Interviewer: Which surface of the target, a bacterial HMA domain-containing protein, does this 83-residue minibinder cover?

Target: MTIELKVPTISCQHCVNAITSEVSQLQGVQRVAVDLGSKQVSVEADERVTTAAVIGAINEAGYDDVSVLN

Starting binder: SALKEIIRRRMEETRREMSREAFEEAGVTEEEIEEFMEREVEEIAEMNAGKETEEEIAPELKALPPAFKRLIRRKERERAANQ

Computed backbone of the complex, before any changes:
Amino acid sequence: MTIELKVPTISCQHCVNAITSEVSQLQGVQRVAVDLGSKQVSVEADERVTTAAVIGAINEAGYDDVSVLN
Amino acid sequence: SALKEIIRRRMEETRREMSREAFEEAGVTEEEIEEFMEREVEEIAEMNAGKETEEEIAPELKALPPAFKRLIRRKERERAANQ
């Protein structure tokens, strides 16, 4: 399944790397794509991964302004 | 280098704007903050080699508050895991 989120405060590749690292550590996450231009985060994961867990990982990366797009 | 000094100055400004209580409650020592800042200065400078002005690296500088938050939150996570 795919979880789509918007993180409007992403500003650079360093931000992308930080978010990717935190979200990838979640068990069951298969792919993380962060688009610097659109400020969107796309997470491909199995069903044990919740949207709340993904948001929590983005918060761990230092980003609190997160909205769900699905 | 001039680029590192720009980055260091902005990190100091960002550090001062953030809550000292947040660092203390997470258990982040002054030494850990200083080590983190120097590491970030080096990493950002390497990612932006060849750039010389604050305007050229403005997108990287906007990531400094999140970087400090990440430091705090990683420390909080480490403490929880050690409980």

Designer: A patch formed by the target's S11–C12 loop, its helix from Q13 to E22, and the helix end and loop from N59 to D64. Binder helix 4 lies across it, with helix 3 beside target H14. All structures and binding effects here are computed, not measured.

Interviewer: Does M47L/P66H make the starting design bind more strongly or more weakly?

Designer: More strongly, by prediction, so it becomes the template, the design that new substitutions build on. L47 packs against target H14 as methionine did. On helix 4, H66 keeps proline's contact with target Y63 and hydrogen-bonds to the target's G62 backbone, which proline cannot do. Binder I44 also gains contact with target H14, and P59 with S11, while K69 leaves G62. The new bond may help, but neither substitution appears alone.

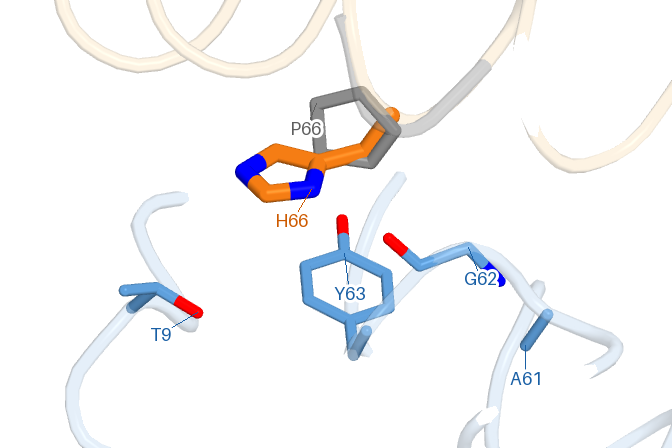
P66H near target T9, A61, G62 and Y63, with the old side chain gray, the new one orange and target residues blue. In every panel, a dashed line is a polar contact in that particular model; the description keeps to bonds found in a majority of the models.

Interviewer: Is V41I/E46R worth making?

Designer: Probably, since a gain in binding is predicted, and both join the template. These helix 3 positions have no lasting contact with the target before or after, so the contacts don't explain the gain.

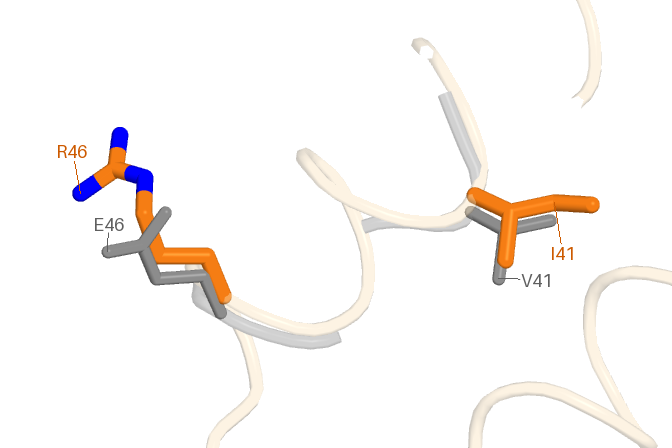
V41I/E46R, with no target residue close enough to draw.

Interviewer: Would L47I/R77E hurt the binder's grip?

Designer: Yes, predicted binding weakens sharply, so the template stays. I47 still meets target H14. But R77 on helix 4 forms salt bridges with target E22 and E60, whereas glutamate puts a negative charge beside that E60. Binder R70 also loses target A18. Charge reversal is the likelier cause, though it isn't isolated.

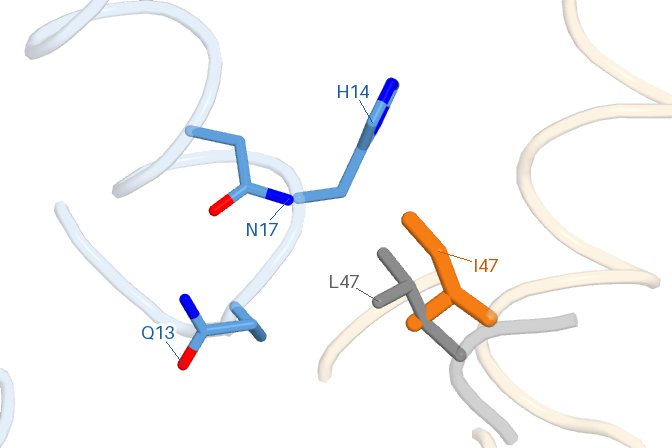
L47I beside target Q13, H14 and N17.

Interviewer: Is E43M neutral for binding?

Designer: No, it's predicted to be detrimental and isn't kept. Glutamate on helix 3 only grazes target H14 and N17, while methionine rests against H14. Closer contact doesn't account for the decline, and evidently doesn't guarantee improvement.

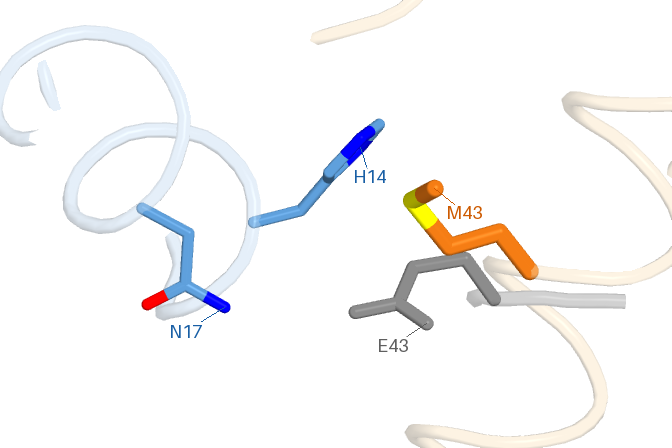
E43M beside target H14 and N17.

Interviewer: Would I regret ordering R73S?

Designer: Probably, as modelled binding gets much worse, and we keep arginine. From helix 4, R73 hydrogen-bonds to the target's N59 backbone, lies against its E60 and forms a salt bridge with its D64. Short, uncharged serine retains only the E60 contact. Binder H66 picks up target T9, but I44 loses H14. The site seems to need arginine's reach and charge.

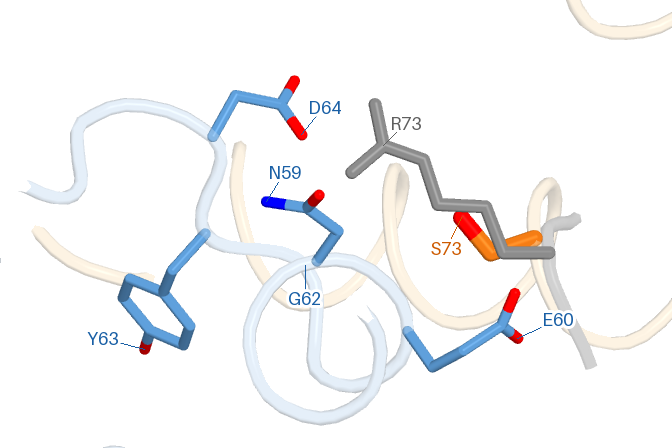
R73S among target N59, E60, G62, Y63 and D64.

Interviewer: Stronger or weaker with A63Y?

Designer: Far weaker in the prediction, so it's dropped. The binder's A63, on helix 4, just brushes target S11, C12, C15 and Y63. Tyrosine presses against target C12, H14 and C15, and other contacts shift. Target H14 hydrogen-bonds to binder E60 instead of E40, binder K62 meets target S11, and R70 trades its bond to the target's A61 backbone for a salt bridge with E22. I infer that the ring is too bulky for the original fit.

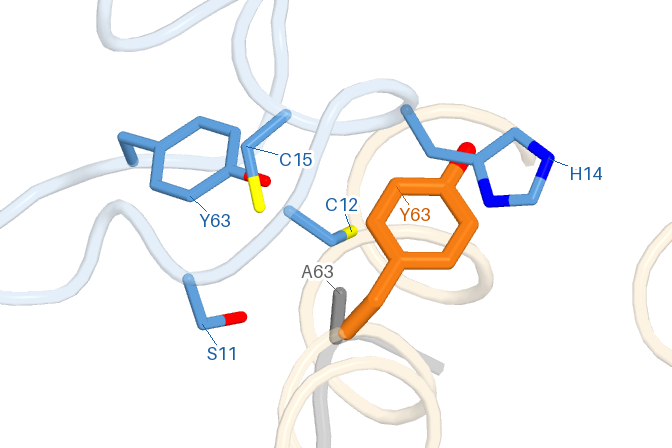
A63Y among target S11, C12, H14, C15 and Y63.

Interviewer: Is E60V/R73A worth trying on the binder?

Designer: Probably not. Predicted binding falls steeply, and the template stands. In it, the binder's E60 rests on target C12, and R73 engages target N59, E60 and D64. The variant has no reliable placement, so its contacts can't be read. Losing R73 could be enough, judging by R73S, which leaves valine's effect unknown.

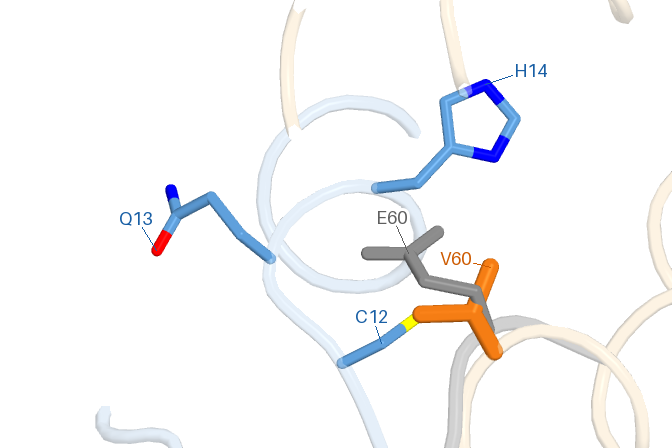
E60V, overlaid on the earlier design's pose, near target C12, Q13 and H14.

Interviewer: Would E40R/R70K loosen the grip?

Designer: Yes, greatly, by prediction, and neither is kept. E40 on helix 3 hydrogen-bonds to target H14, while R70 on helix 4 lies against target A18 and A61 and bonds to the A61 backbone. The variant's position is uncertain. Arginine can't accept a hydrogen bond as glutamate does, and lysine lacks arginine's broad, flat tip, so either could be responsible.

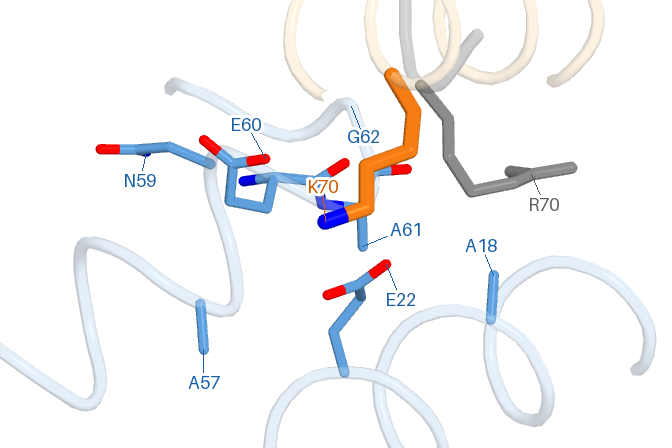
R70K, overlaid on the earlier design's pose, near target A18, E22, E60 and A61.

Interviewer: Is R74L a neutral change?

Designer: Yes, it's expected to be about neutral, so the template keeps R74. Leucine gives up this helix 4 position's salt bridge to target E22 and holds no contact of its own. However, binder R70 takes up a bridge to E22, releasing its bond to the target's A61 backbone. That may compensate.

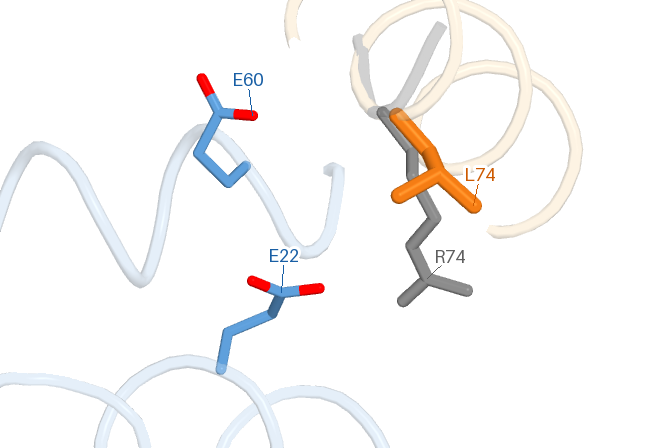
R74L near target E22 and E60.

Interviewer: Is A63L/R74K an order I'd regret?

Designer: Probably, because computed binding is much worse, and it's set aside. No trustworthy pose emerges to compare with A63's light touch around target C12 or R74's bridge to target E22. Since position 74 tolerates leucine and position 63 fares poorly with tyrosine, I suspect crowding at 63, without being able to clear the lysine.

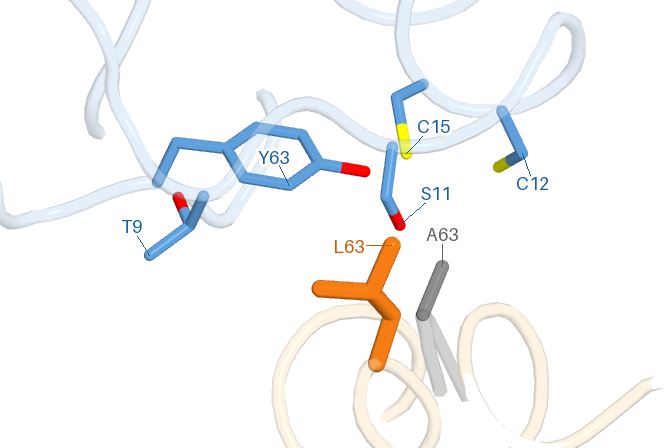
A63L near target T9, S11, C12, C15 and Y63.

Interviewer: Which word fits R73I's binding, stronger or weaker?

Designer: Weaker, by a large predicted margin, so R73 stays. Isoleucine still touches target E60 but cannot bond to the target's N59 backbone or pair with its D64. It fares like serine, suggesting that hydrophobic bulk cannot replace those polar interactions.

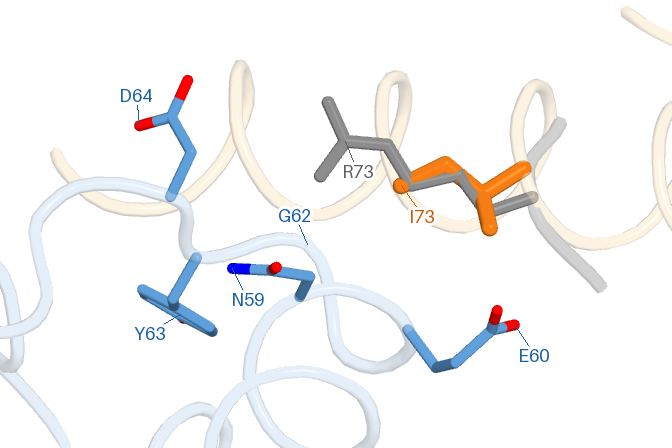
R73I among target N59, E60, G62, Y63 and D64.

Interviewer: What about I7L, is that worthwhile?

Designer: Probably, yes. Binding is predicted to improve, and L7 enters the template. Neither side chain at this helix 1 position keeps contact with the target. Leucine generally suits helices better than isoleucine and might steady the fold, but that is conjecture.

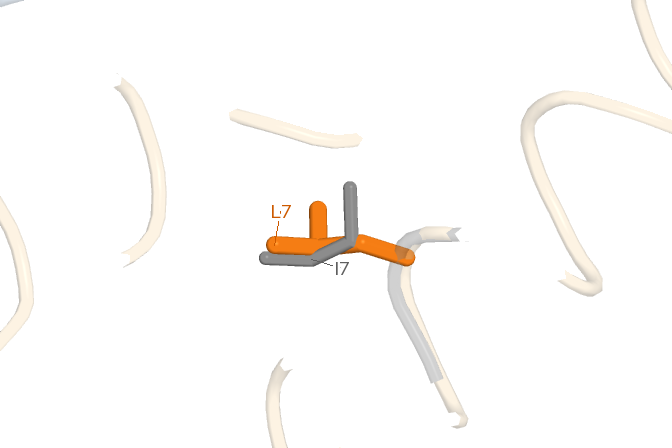
I7L, with no target residue close enough to draw.

Interviewer: Would E35A/E43A harm the binder's hold?

Designer: No, modelled binding holds roughly steady, and the template is unchanged. Both lie on helix 3. Position 35 stays off the target, while 43 goes from skimming target H14 and N17 to skimming only H14. Its glutamate appears dispensable, so the setback with E43M may come from adding methionine.

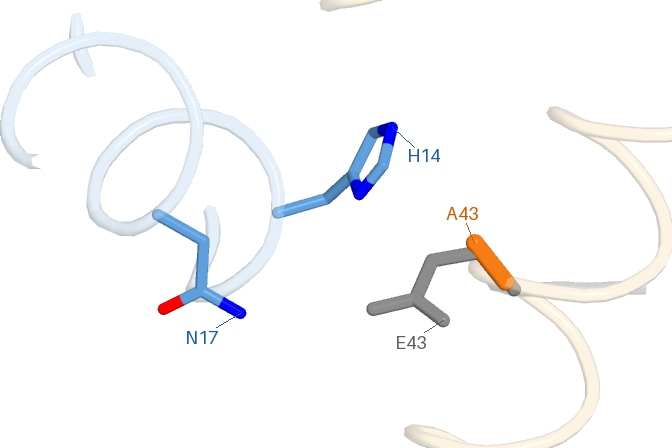
E43A beside target H14 and N17.

Interviewer: Is E5R/E35A neutral?

Designer: Yes, approximately, in the prediction, and it isn't adopted. These positions on helices 1 and 3 don't engage the target in either form. Making the binder more positive seems to bring little when no acidic partner is in contact.

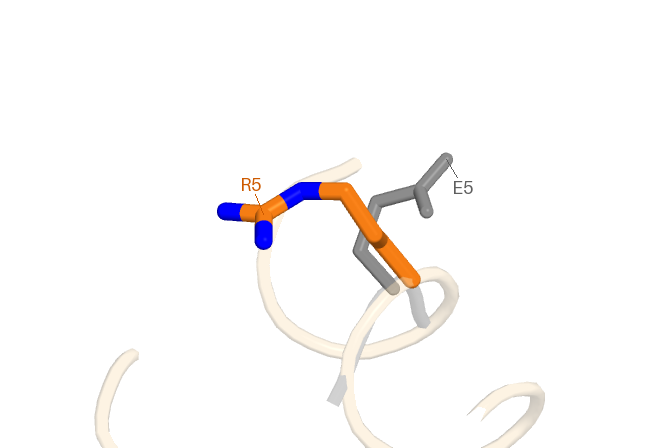
E5R, with no target residue close enough to draw.

Interviewer: Would I be sorry to order L47N/R73N?

Designer: Probably. Predicted binding drops heavily, so the template stays. L47, now lying against target Q13 and H14, loses both contacts as asparagine. N73 keeps the target's N59 backbone bond and E60 contact but not the D64 salt bridge, and binder R74 loses its bridge to target E22. This fits a need for positive charge at 73, though L47N may share the blame.

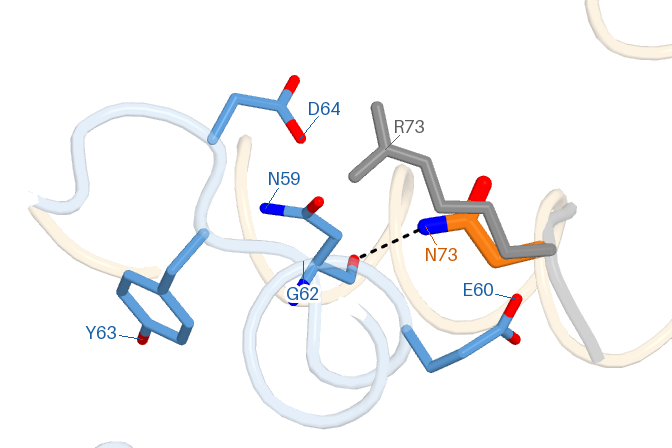
R73N among target N59, E60, G62, Y63 and D64.

Interviewer: Does K69H bind more strongly or more weakly?

Designer: Much more weakly, as modelled, and lysine is retained. K69 on helix 4 forms a salt bridge with target D64. Histidine, shorter and mostly uncharged, only grazes target G62. Together with the results at 73, this suggests that D64 needs both of its positive partners.

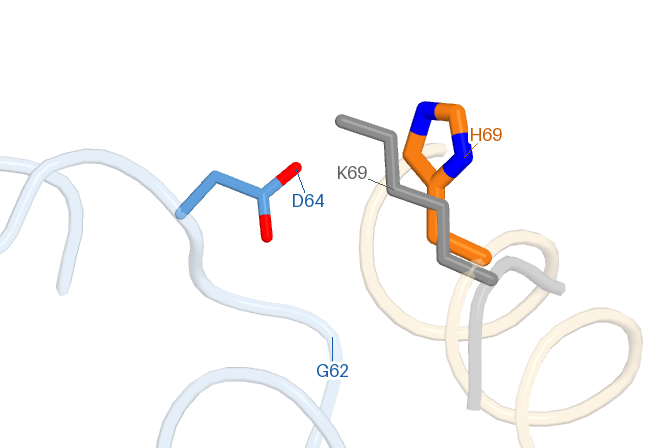
K69H near target G62 and D64.

Interviewer: Is there a case for E40K/R70H?

Designer: Probably not, as a large loss of binding is predicted, and neither is carried forward. The substitutions replace E40, which bonds to target H14, and R70, which covers target A18 and A61. No dependable pose results. These positions again change together, so their effects can't be separated.

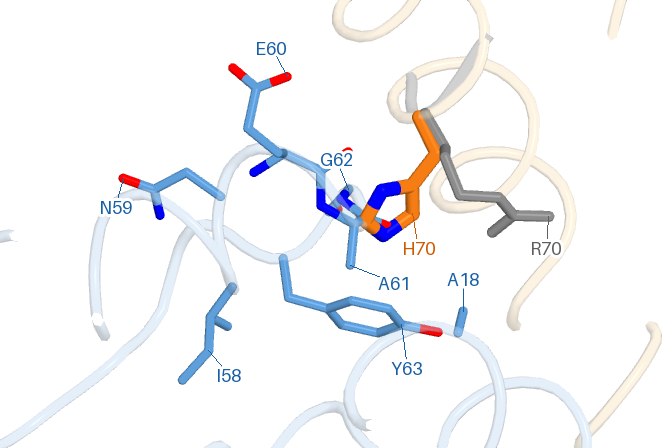
R70H, overlaid on the earlier design's pose, near target A18, E60, A61 and G62.

Interviewer: Would E60I/R74K hurt the grip?

Designer: Yes, predicted binding is far weaker, and the template stands. Binder E60 normally meets target C12 and R74 pairs with target E22, but this variant can't be placed with confidence. Branched, hydrophobic isoleucine may suit position 60 poorly. Still, neither it nor R74K appears alone.

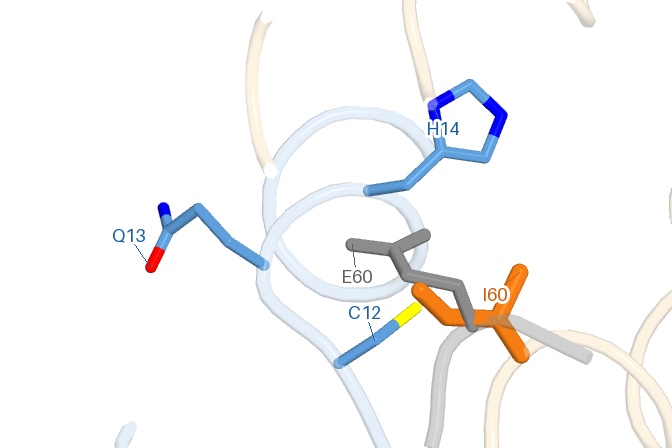
E60I near target C12, Q13 and H14.

Interviewer: Which design comes out best overall?

Designer: The one carrying I7L/V41I/E46R/M47L/P66H. It has a confidently modelled interface and is predicted to bind far better than the start.

Its sequence: SALKEILRRRMEETRREMSREAFEEAGVTEEEIEEFMEREIEEIARLNAGKETEEEIAPELKALPHAFKRLIRRKERERAANQ

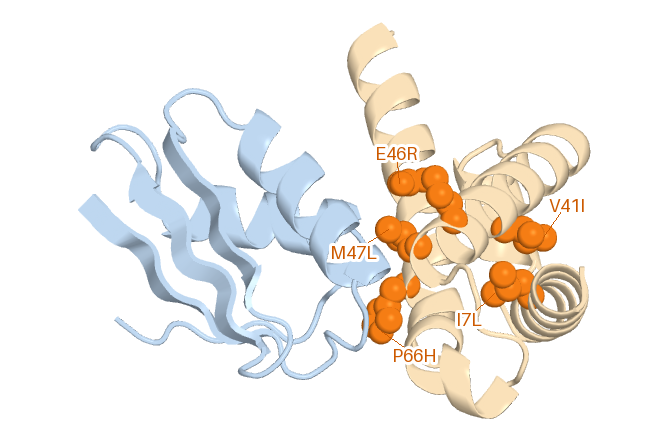
The whole final complex, with the target pale blue, the binder pale orange and side chains that differ from the start as orange spheres.

Interviewer: So what does this target want from a binder?

Designer: The predictions favor long, positive side chains on helix 4 facing the target's acidic residues. The clearest cases are K69 and R73, both paired with target D64. R77, bridging target E22 and E60, probably matters too, while R74 is replaceable by leucine.

The favored design also sets R70 over target A18 and A61, H66 at target G62 and Y63, and binder P59 and E60 against target S11 and C12. Around target H14 it offers the hydrogen-bonding E40 and hydrophobic I44 and L47. The evidence for these individual choices is less direct. Away from the interface, L7 and the I41/R46 pair are favored for reasons the contacts don't reveal.

The predictions argue against removing the charge at binder positions 69 or 73, placing methionine at 43 and, less certainly, putting an acid at 77. They favor keeping 63 small, even where a larger side chain would touch more of the target.